# Designing a minibinder against SarZ

How can a small protein grip a surface where positive charges, hydroxyl groups and aromatic rings lie side by side? This site on the HTH-type transcriptional regulator SarZ mixes lysines and arginines with serines, threonines and tyrosines, and a binder must compete with water for them.

Target sequence: MPKKYARFLPTAESFNLEDFPFYWISQVNAQYVQNIDNVLKKYGLDNSRRRILLALNVKPHASVSELSDMVISKMSTTTKIVYRLKDEGYIETYSCKEDGRITRVHLTEKGQEMIVKINDLTSVILEQSFDGLTPLQIEKTMEILRHMFKNLAR

Starting binder, 68 residues: SRMLGRLLDLAETPREFQDAYLVHNLAKAYDDGDAEPEDRADIRRIGDAYFQRQLGMDLDEFIRQMRQ

Predicted starting complex, target first:
Amino acid sequence: MPKKYARFLPTAESFNLEDFPFYWISQVNAQYVQNIDNVLKKYGLDNSRRRILLALNVKPHASVSELSDMVISKMSTTTKIVYRLKDEGYIETYSCKEDGRITRVHLTEKGQEMIVKINDLTSVILEQSFDGLTPLQIEKTMEILRHMFKNLAR
Amino acid sequence: SRMLGRLLDLAETPREFQDAYLVHNLAKAYDDGDAEPEDRADIRRIGDAYFQRQLGMDLDEFIRQMRQ
């Protein structure tokens, strides 16, 4: 008896990787990240630095450990990126008054200006990816992805 | 560690105190094997430049003295 979703499953007799929905989800995300990295390198940045800067926009005085959690990276990786961003003038660090072992981080004016630039560049890339699509198709895609996420997160 | 203490004794500004903690922690992660393979070259460059400037030694020598 044929299953409702059979042709999209890897168990299909004639399985085609391009019929696998998560193939396309992975490809779109990887290409987006690659396009972001290509543009960011012109400013001496990469996706890892971008993620830390955007995280500080969300939580302005995050500790290094909080940043590590937010961007899902090891402490040593996060510490390295924080040191480089500080050296480049995008952030500053300070000791928490309550516990001097905690290093807190905040954006400089240069860091805030770079976030504006990052958002502008991101918007250009997103607009390019939307070429040939209607706003309704984009909204539908978001609803489908959100629904799948909820089903998997159960 | 005594090596962290040496770095902190040299620091004169809050920025310098924070740099000492950051780079000392990178050296410790490098020594402990906690650094990702792709980060190790970057940590070496950071450590070599920083420890040369502050103490006149490279990362390997700092780690050797840190282990004592």
């Amino acid at each position: 008896m044929p299953k409702k979703y059979a042709r999209f499953l890897p168990t299909a007799e004639s399985f085609n990787l391009e019929d696998f929905p998560f193939y396309w989800i992975s490809q779109v995300n990887a290409q987006y990240v690659q396009n972001i990295d290509n543009v960011l390198k012109k400013y001496g940045l990469d996706n890892s630095r971008r993620r830390i800067l955007l995280a500080l926009n969300v939580k302005p005085h995050a500790s290094v450990s909080e940043l590590s959690d937010m961007v899902i990276s090891k402490m040593s990786t996060t510490t390295k990126i924080v040191y480089r961003l500080k050296d480049e003038g995008y952030i500053e660090t300070y000791s928490c008054k309550e516990d001097g072992r905690i290093t807190r981080v905040h954006l400089t004016e240069k860091g805030q200006e770079m976030i504006v630039k990052i958002n502008d560049l991101t918007s250009v890339i997103l607009e390019q990816s939307f070429d040939g699509l209607t706003p309704l198709q984009i909204e539908k895609t978001m609803e489908i992805l959100r629904h799948m996420f909820k089903n998997l997160a159960r | 560690s005594r090596m962290l203490g040496r770095l902190l004794d040299l620091a004169e500004t809050p920025r310098e105190f924070q740099d000492a903690y950051l780079v000392h922690n990178l050296a410790k992660a490098y020594d402990d094997g906690d650094a990702e393979p792709e980060d190790r070259a970057d940590i070496r460059r950071i450590g070599d430049a920083y420890f040369q400037r502050q103490l006149g030694m490279d990362l390997d020598e700092f780690i050797r003295q840190m282990r004592q």

All structures and outcomes here are computed predictions, and none comes from an experiment. Each mutant is made from the working design, the best binder so far, and compared with it. Mutations are always in the binder.

## Around the target's Y83 and the nearby strand

R53, on binder helix 3, only grazes target Y83. What is the expected effect of R53F?

Result: It is expected to diminish binding. No reliable bound arrangement emerges, and so slight an original contact does not explain the loss.

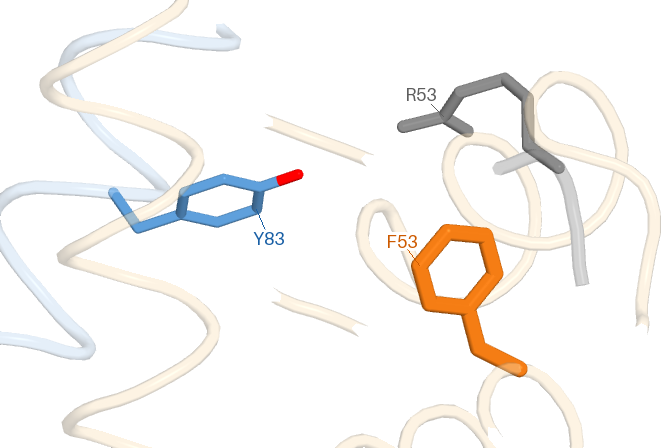
R53F laid onto the earlier pose near target Y83, with the old side chain gray, the new one orange and target residues blue. Only one of the repeated predictions is pictured each time, with dashes for its possible hydrogen bonds; the text goes by what most predictions agree on, which may be fewer bonds.

L22, on helix 2, rests against target T79 and Y83. In which direction does L22N move binding, if at all?

Result: Downward, as predicted binding deteriorates. The mutant cannot be placed with confidence, probably because a polar amide is a poor substitute for leucine against a methyl group and a ring.

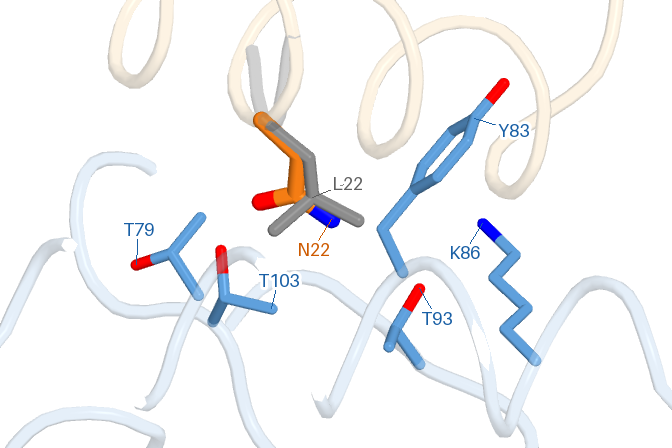
L22N laid onto the earlier pose, with target T79, Y83, K86, T93 and T103.

I46, on helix 3, also lies against target Y83. Does I46E earn a place as a better binder?

Result: No, predicted binding declines. The complex is uncertain, and the likely cost is putting a charge where a hydrocarbon covers the ring.

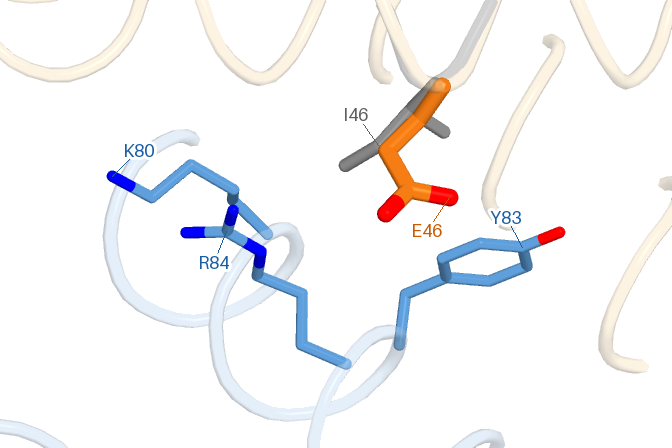
I46E laid onto the earlier pose, with target K80, Y83 and R84.

Q18, on helix 2, touches target T93 and Y94 and hydrogen-bonds to S95. How does Q18H affect the bound state?

Result: The modelled bound state is destabilised, with no dependable placement. A rigid ring may fit poorly this close to the target's strand.

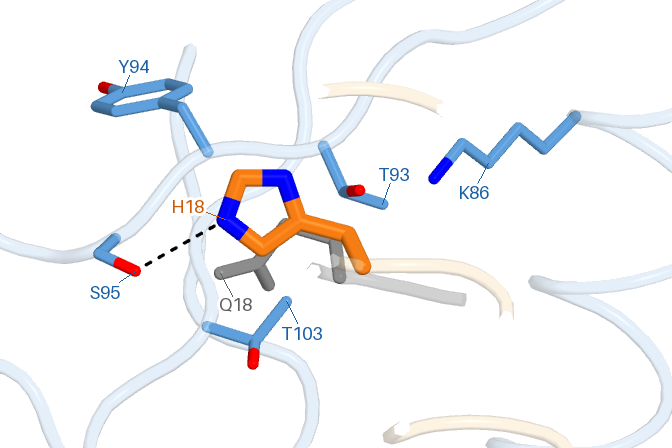
Q18H beside target T93, Y94 and S95.

The leucine at position 22 covers target T79 and Y83. After L22M, does the binder attach better?

Result: Yes, it is predicted to attach better, and L22M enters the working design. M22 keeps both partners, while binder L26 gains contact with target S76. Methionine stays nonpolar, unlike asparagine, and its flexibility may let the helix settle more snugly.

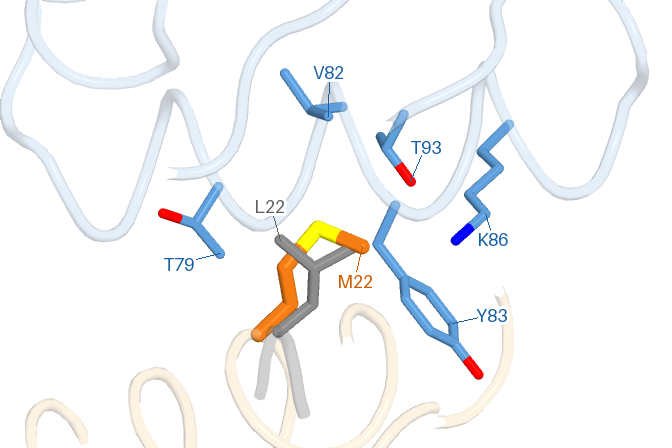
L22M among target T79, V82, Y83, K86 and T93.

## The polar side chains of helices 2 and 3

On helix 2, R15 forms a salt bridge with target E92 and a backbone hydrogen bond to K86, but also lies against that lysine's like charge. D31 has no lasting target contact. Is the R15S and D31A mutant likely to gain or lose affinity?

Result: A large gain is predicted, and both mutations are carried forward. S15 keeps the backbone bond and makes another hydrogen bond to target K86. Relief of charge repulsion plausibly outweighs the lost salt bridge, though neither mutation is tested alone.

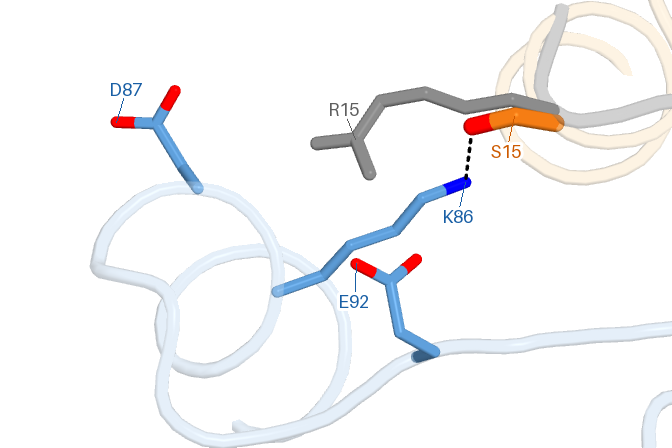
R15S with target K86, D87 and E92.

On helix 3, D39 touches target T77 and K80, with a hydrogen bond to the first and a salt bridge to the second. I46 contacts target Y83 and R84. What should D39E with I46V do to binding?

Result: The pair is expected to diminish it greatly. E39 keeps the salt bridge but loses the hydrogen bond and the packing against K80, and V46 reaches only Y83. Binder Q18 also trades a hydrogen bond from target T103 to T93. Side-chain length seems to matter at one or both mutated positions.

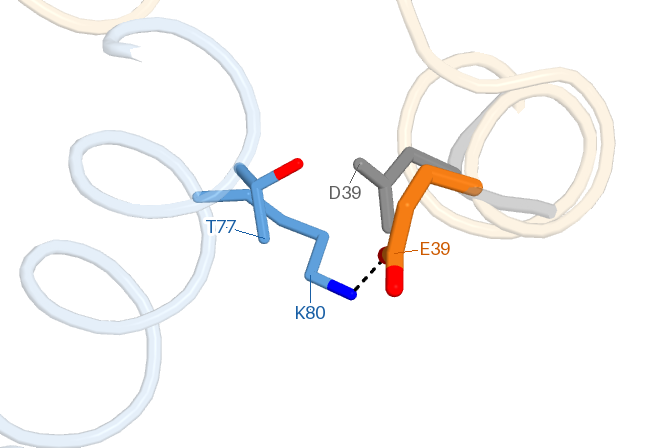
D39E with target T77 and K80.

Q18 now hydrogen-bonds to target S95 and T103 while lying against T93 and Y94. Which way, if any, does Q18A shift binding?

Result: Upward. Predicted binding improves, and Q18A joins the working design. A18 still touches T93 and Y94, while binder P14 gains contact with target Y94 and a backbone-to-backbone hydrogen bond with S95. Binder D19 now lies against target K86, and S15 loses its bonds to that lysine. Together with the histidine result, this suggests that a small residue lets the helix approach the strand.

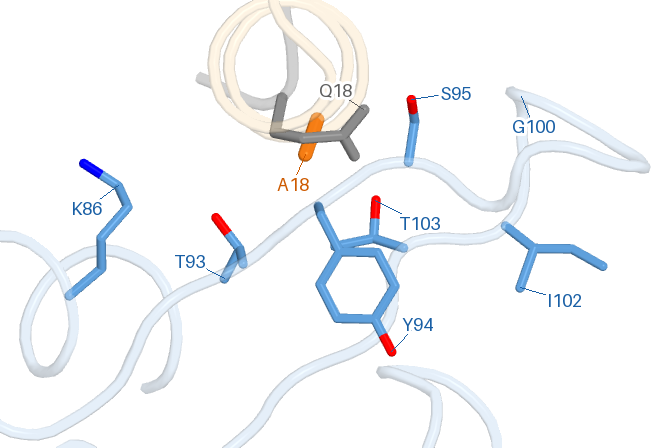
Q18A with target T93, Y94, S95 and T103 among its neighbours.

## The binder's loop and the edges of the Y83 patch

Loop residue E36 lies along target K74 and forms a salt bridge with it, while R53 brushes target Y83. Does E36Y with R53Q offer a better binder?

Result: No, predicted binding is about the same, and the working design stays. Y36 touches K74 without the salt bridge, and Q53 has no lasting contact. The ring may compensate for the charge pair, or that pair may contribute little.

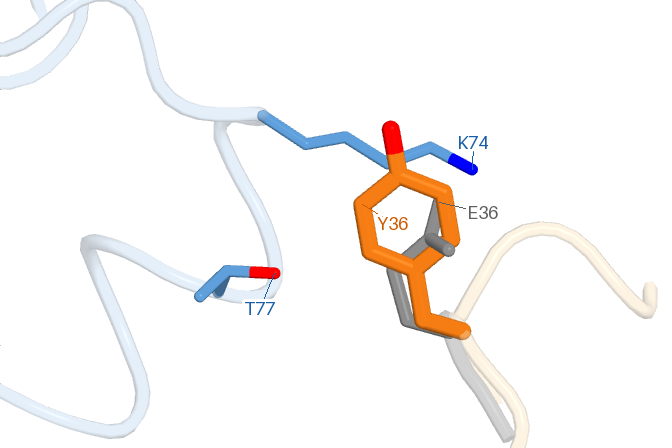
E36Y with target K74 and T77.

V23, on helix 2, sits against target Y83, and loop residue A35 just reaches target S76. What do V23W and A35Y together do to the bound state?

Result: The modelled bound state is strongly destabilised. W23 still meets Y83, and Y35 contacts target S76 and K80, hydrogen-bonding to the S76 backbone. However, target K74 loses its hydrogen bond with the binder's D34 backbone and its salt bridge with E36, and binder D19 no longer lies against target K86. Either bulky ring could be displacing the binder.

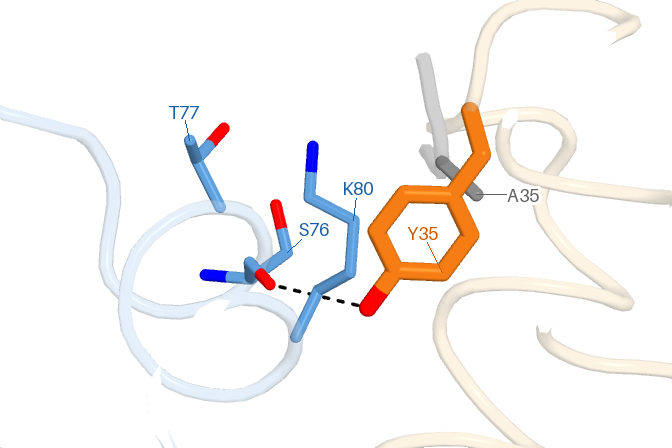
A35Y with target S76, T77 and K80, the old binder laid onto the new pose.

Y50, on helix 3, makes only glancing contact with target Y83. Does the binder attach better after Y50F?

Result: No, it is predicted to attach about as before, so Y50 stays. F50 is equally peripheral, suggesting that the hydroxyl adds little.

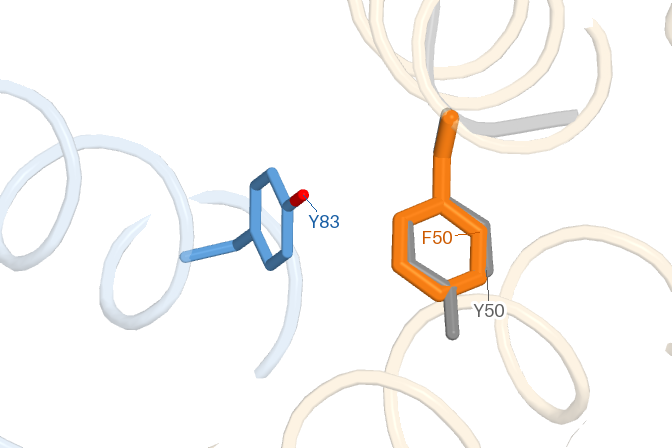
Y50F near target Y83.

## Facing the target's K80, R84 and K86

On helix 3, D42 touches target K80 and forms salt bridges with K80 and R84, while R45 has no steady partner. Is D42E with R45E likely to gain or lose affinity?

Result: Likely neither, as computed affinity holds, and the pair is not adopted. E42 keeps both bridges and also lies against R84, while E45 adds its own bridge to that arginine. An exposed charge pair may barely repay the water it displaces.

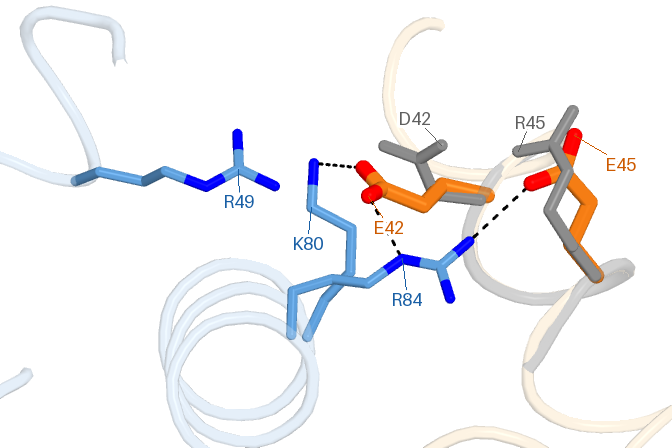
D42E and R45E with target R49, K80 and R84.

L26, on helix 2, covers target S76, T79 and K80, and D42 pairs with target K80 and R84. What effect is expected from L26M with D42R?

Result: Binding is expected to fall sharply, and no trustworthy complex emerges. Arginine facing two positive side chains is a likely cause, although a cost from L26M cannot be excluded.

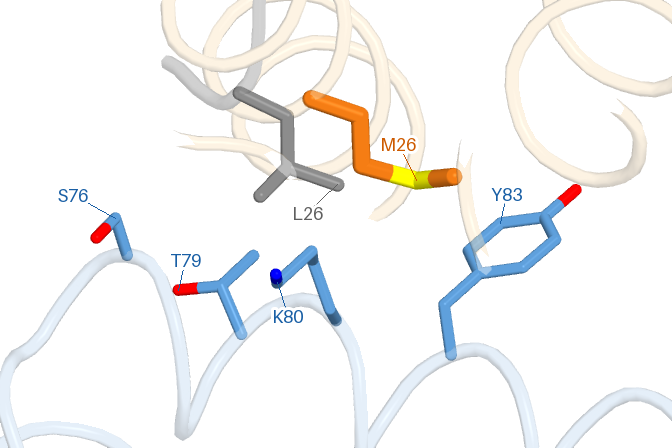
L26M with target S76, T79, K80 and Y83.

D42E alone lengthens the acid that bridges target K80 and R84. In which direction does binding move, if at all?

Result: Predicted binding shows no clear change, and D42 stays. E42 makes both salt bridges, so charge appears to matter more than length here.

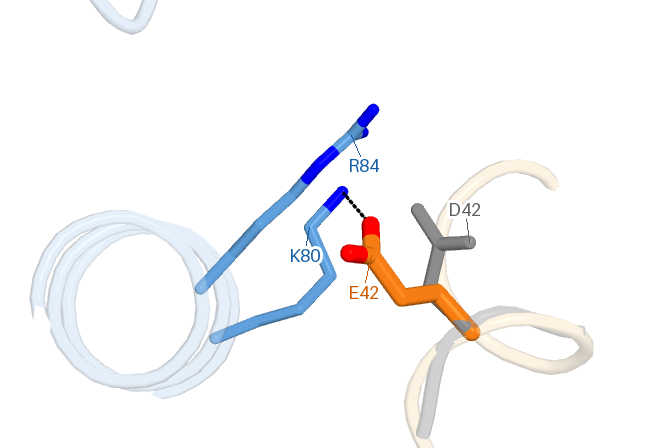
D42E with target K80 and R84.

S15 now only skims target T93 and Y94. Would passing over S15D mean missing a better binder?

Result: No, it is predicted to bind about the same and is not kept. D15 remains marginal, while binder D42 gains packing against target R84 and D19 loses it against K86. Position 15 seems to accept either small polar residue.

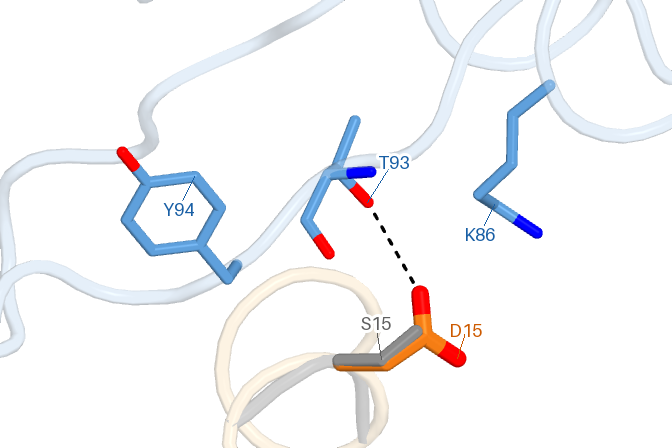
S15D with target K86, T93 and Y94.

L26 spans target S76, T79 and K80, and D42 pairs with the charges of K80 and R84. How does L26V with D42Y affect the bound state?

Result: The modelled bound state is greatly destabilised. V26 reaches only T79, and Y42 rests on R84 with neither salt bridge. Binder D19 loses packing against target K86, and target K74 loses its D34 hydrogen bond and E36 packing. Reduced reach and lost charge may both contribute.

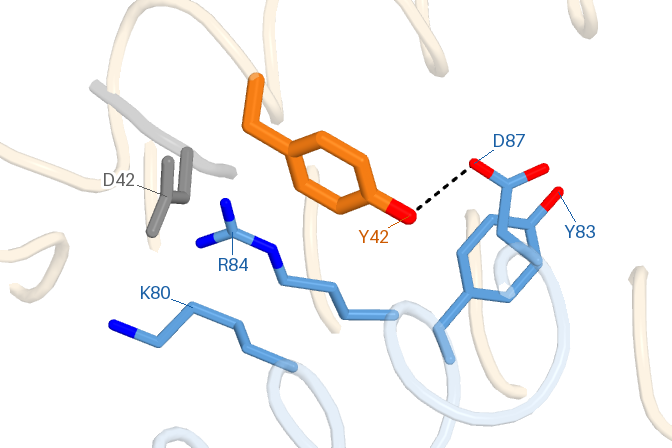
D42Y with target K80, Y83, R84 and D87.

D19, within helix 2, touches target Y83 and K86 and forms a salt bridge with the lysine. Does D19P make the binder attach better?

Result: No, it is predicted to attach far less well, with no convincing bound arrangement. Proline removes the charge and lacks the backbone hydrogen that a helix uses, so it probably harms both contact and shape.

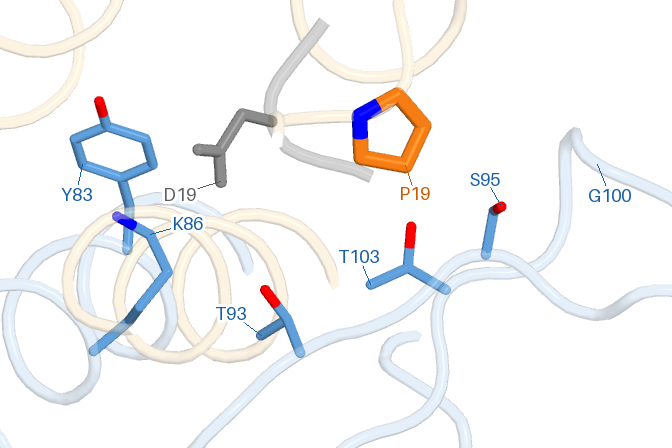
D19P laid onto the earlier pose, with target residues including Y83, K86 and T93.

Loop residue E12 has no lasting target contact, while D42 bridges target K80 and R84. Is E12T with D42E likely to gain or lose affinity?

Result: Neither, as predicted affinity holds, and the working design is unchanged. T12 finds no steady partner and E42 preserves both bridges, consistent with D42E alone.

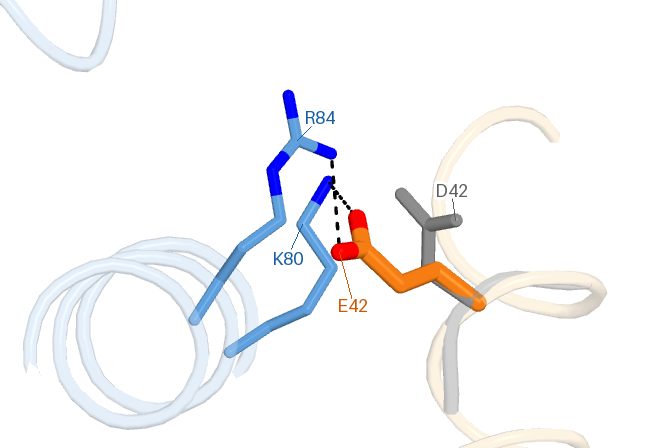
D42E, from the mutant that also carries E12T, with target K80 and R84.

## The interface as a whole

The best design carries R15S, Q18A, L22M and D31A. Its predicted binding is far better than that of the starting binder, and its interface is modelled with confidence.

Final sequence: SRMLGRLLDLAETPSEFADAYMVHNLAKAYADGDAEPEDRADIRRIGDAYFQRQLGMDLDEFIRQMRQ

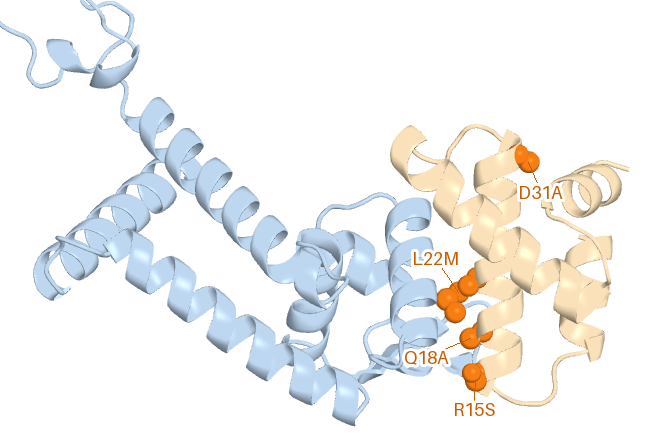
The final complex, with the target pale blue, the binder pale orange and side chains that differ from the start as orange spheres.

What does SarZ want from a binder? The predictions favor a nonpolar centre, with binder M22, V23, L26 and I46 covering the target helix around T79 and Y83. At position 22, methionine outranks leucine, and asparagine falls below it. Beside the target's strand they favor a small residue at 18, with the backbone of binder P14 bonding to target S95. Binder Y21 extends the interface to target G100 and R101.

Around that centre, the favored design sets acids against the target's positive charges: D19 against K86, D39 against K80, and either aspartate or glutamate at 42 against K80 and R84. The binder's loop holds target K74 through D34 and E36.

The predictions argue against proline at 19, histidine at 18, glutamate at 46 and phenylalanine at 53. On the less certain evidence of paired mutations, they also disfavor arginine at 15, large rings at 23 and 35, resizing 39 and 46, and replacing L26 while removing the acid at 42. An added salt bridge at the rim brings no clear predicted benefit.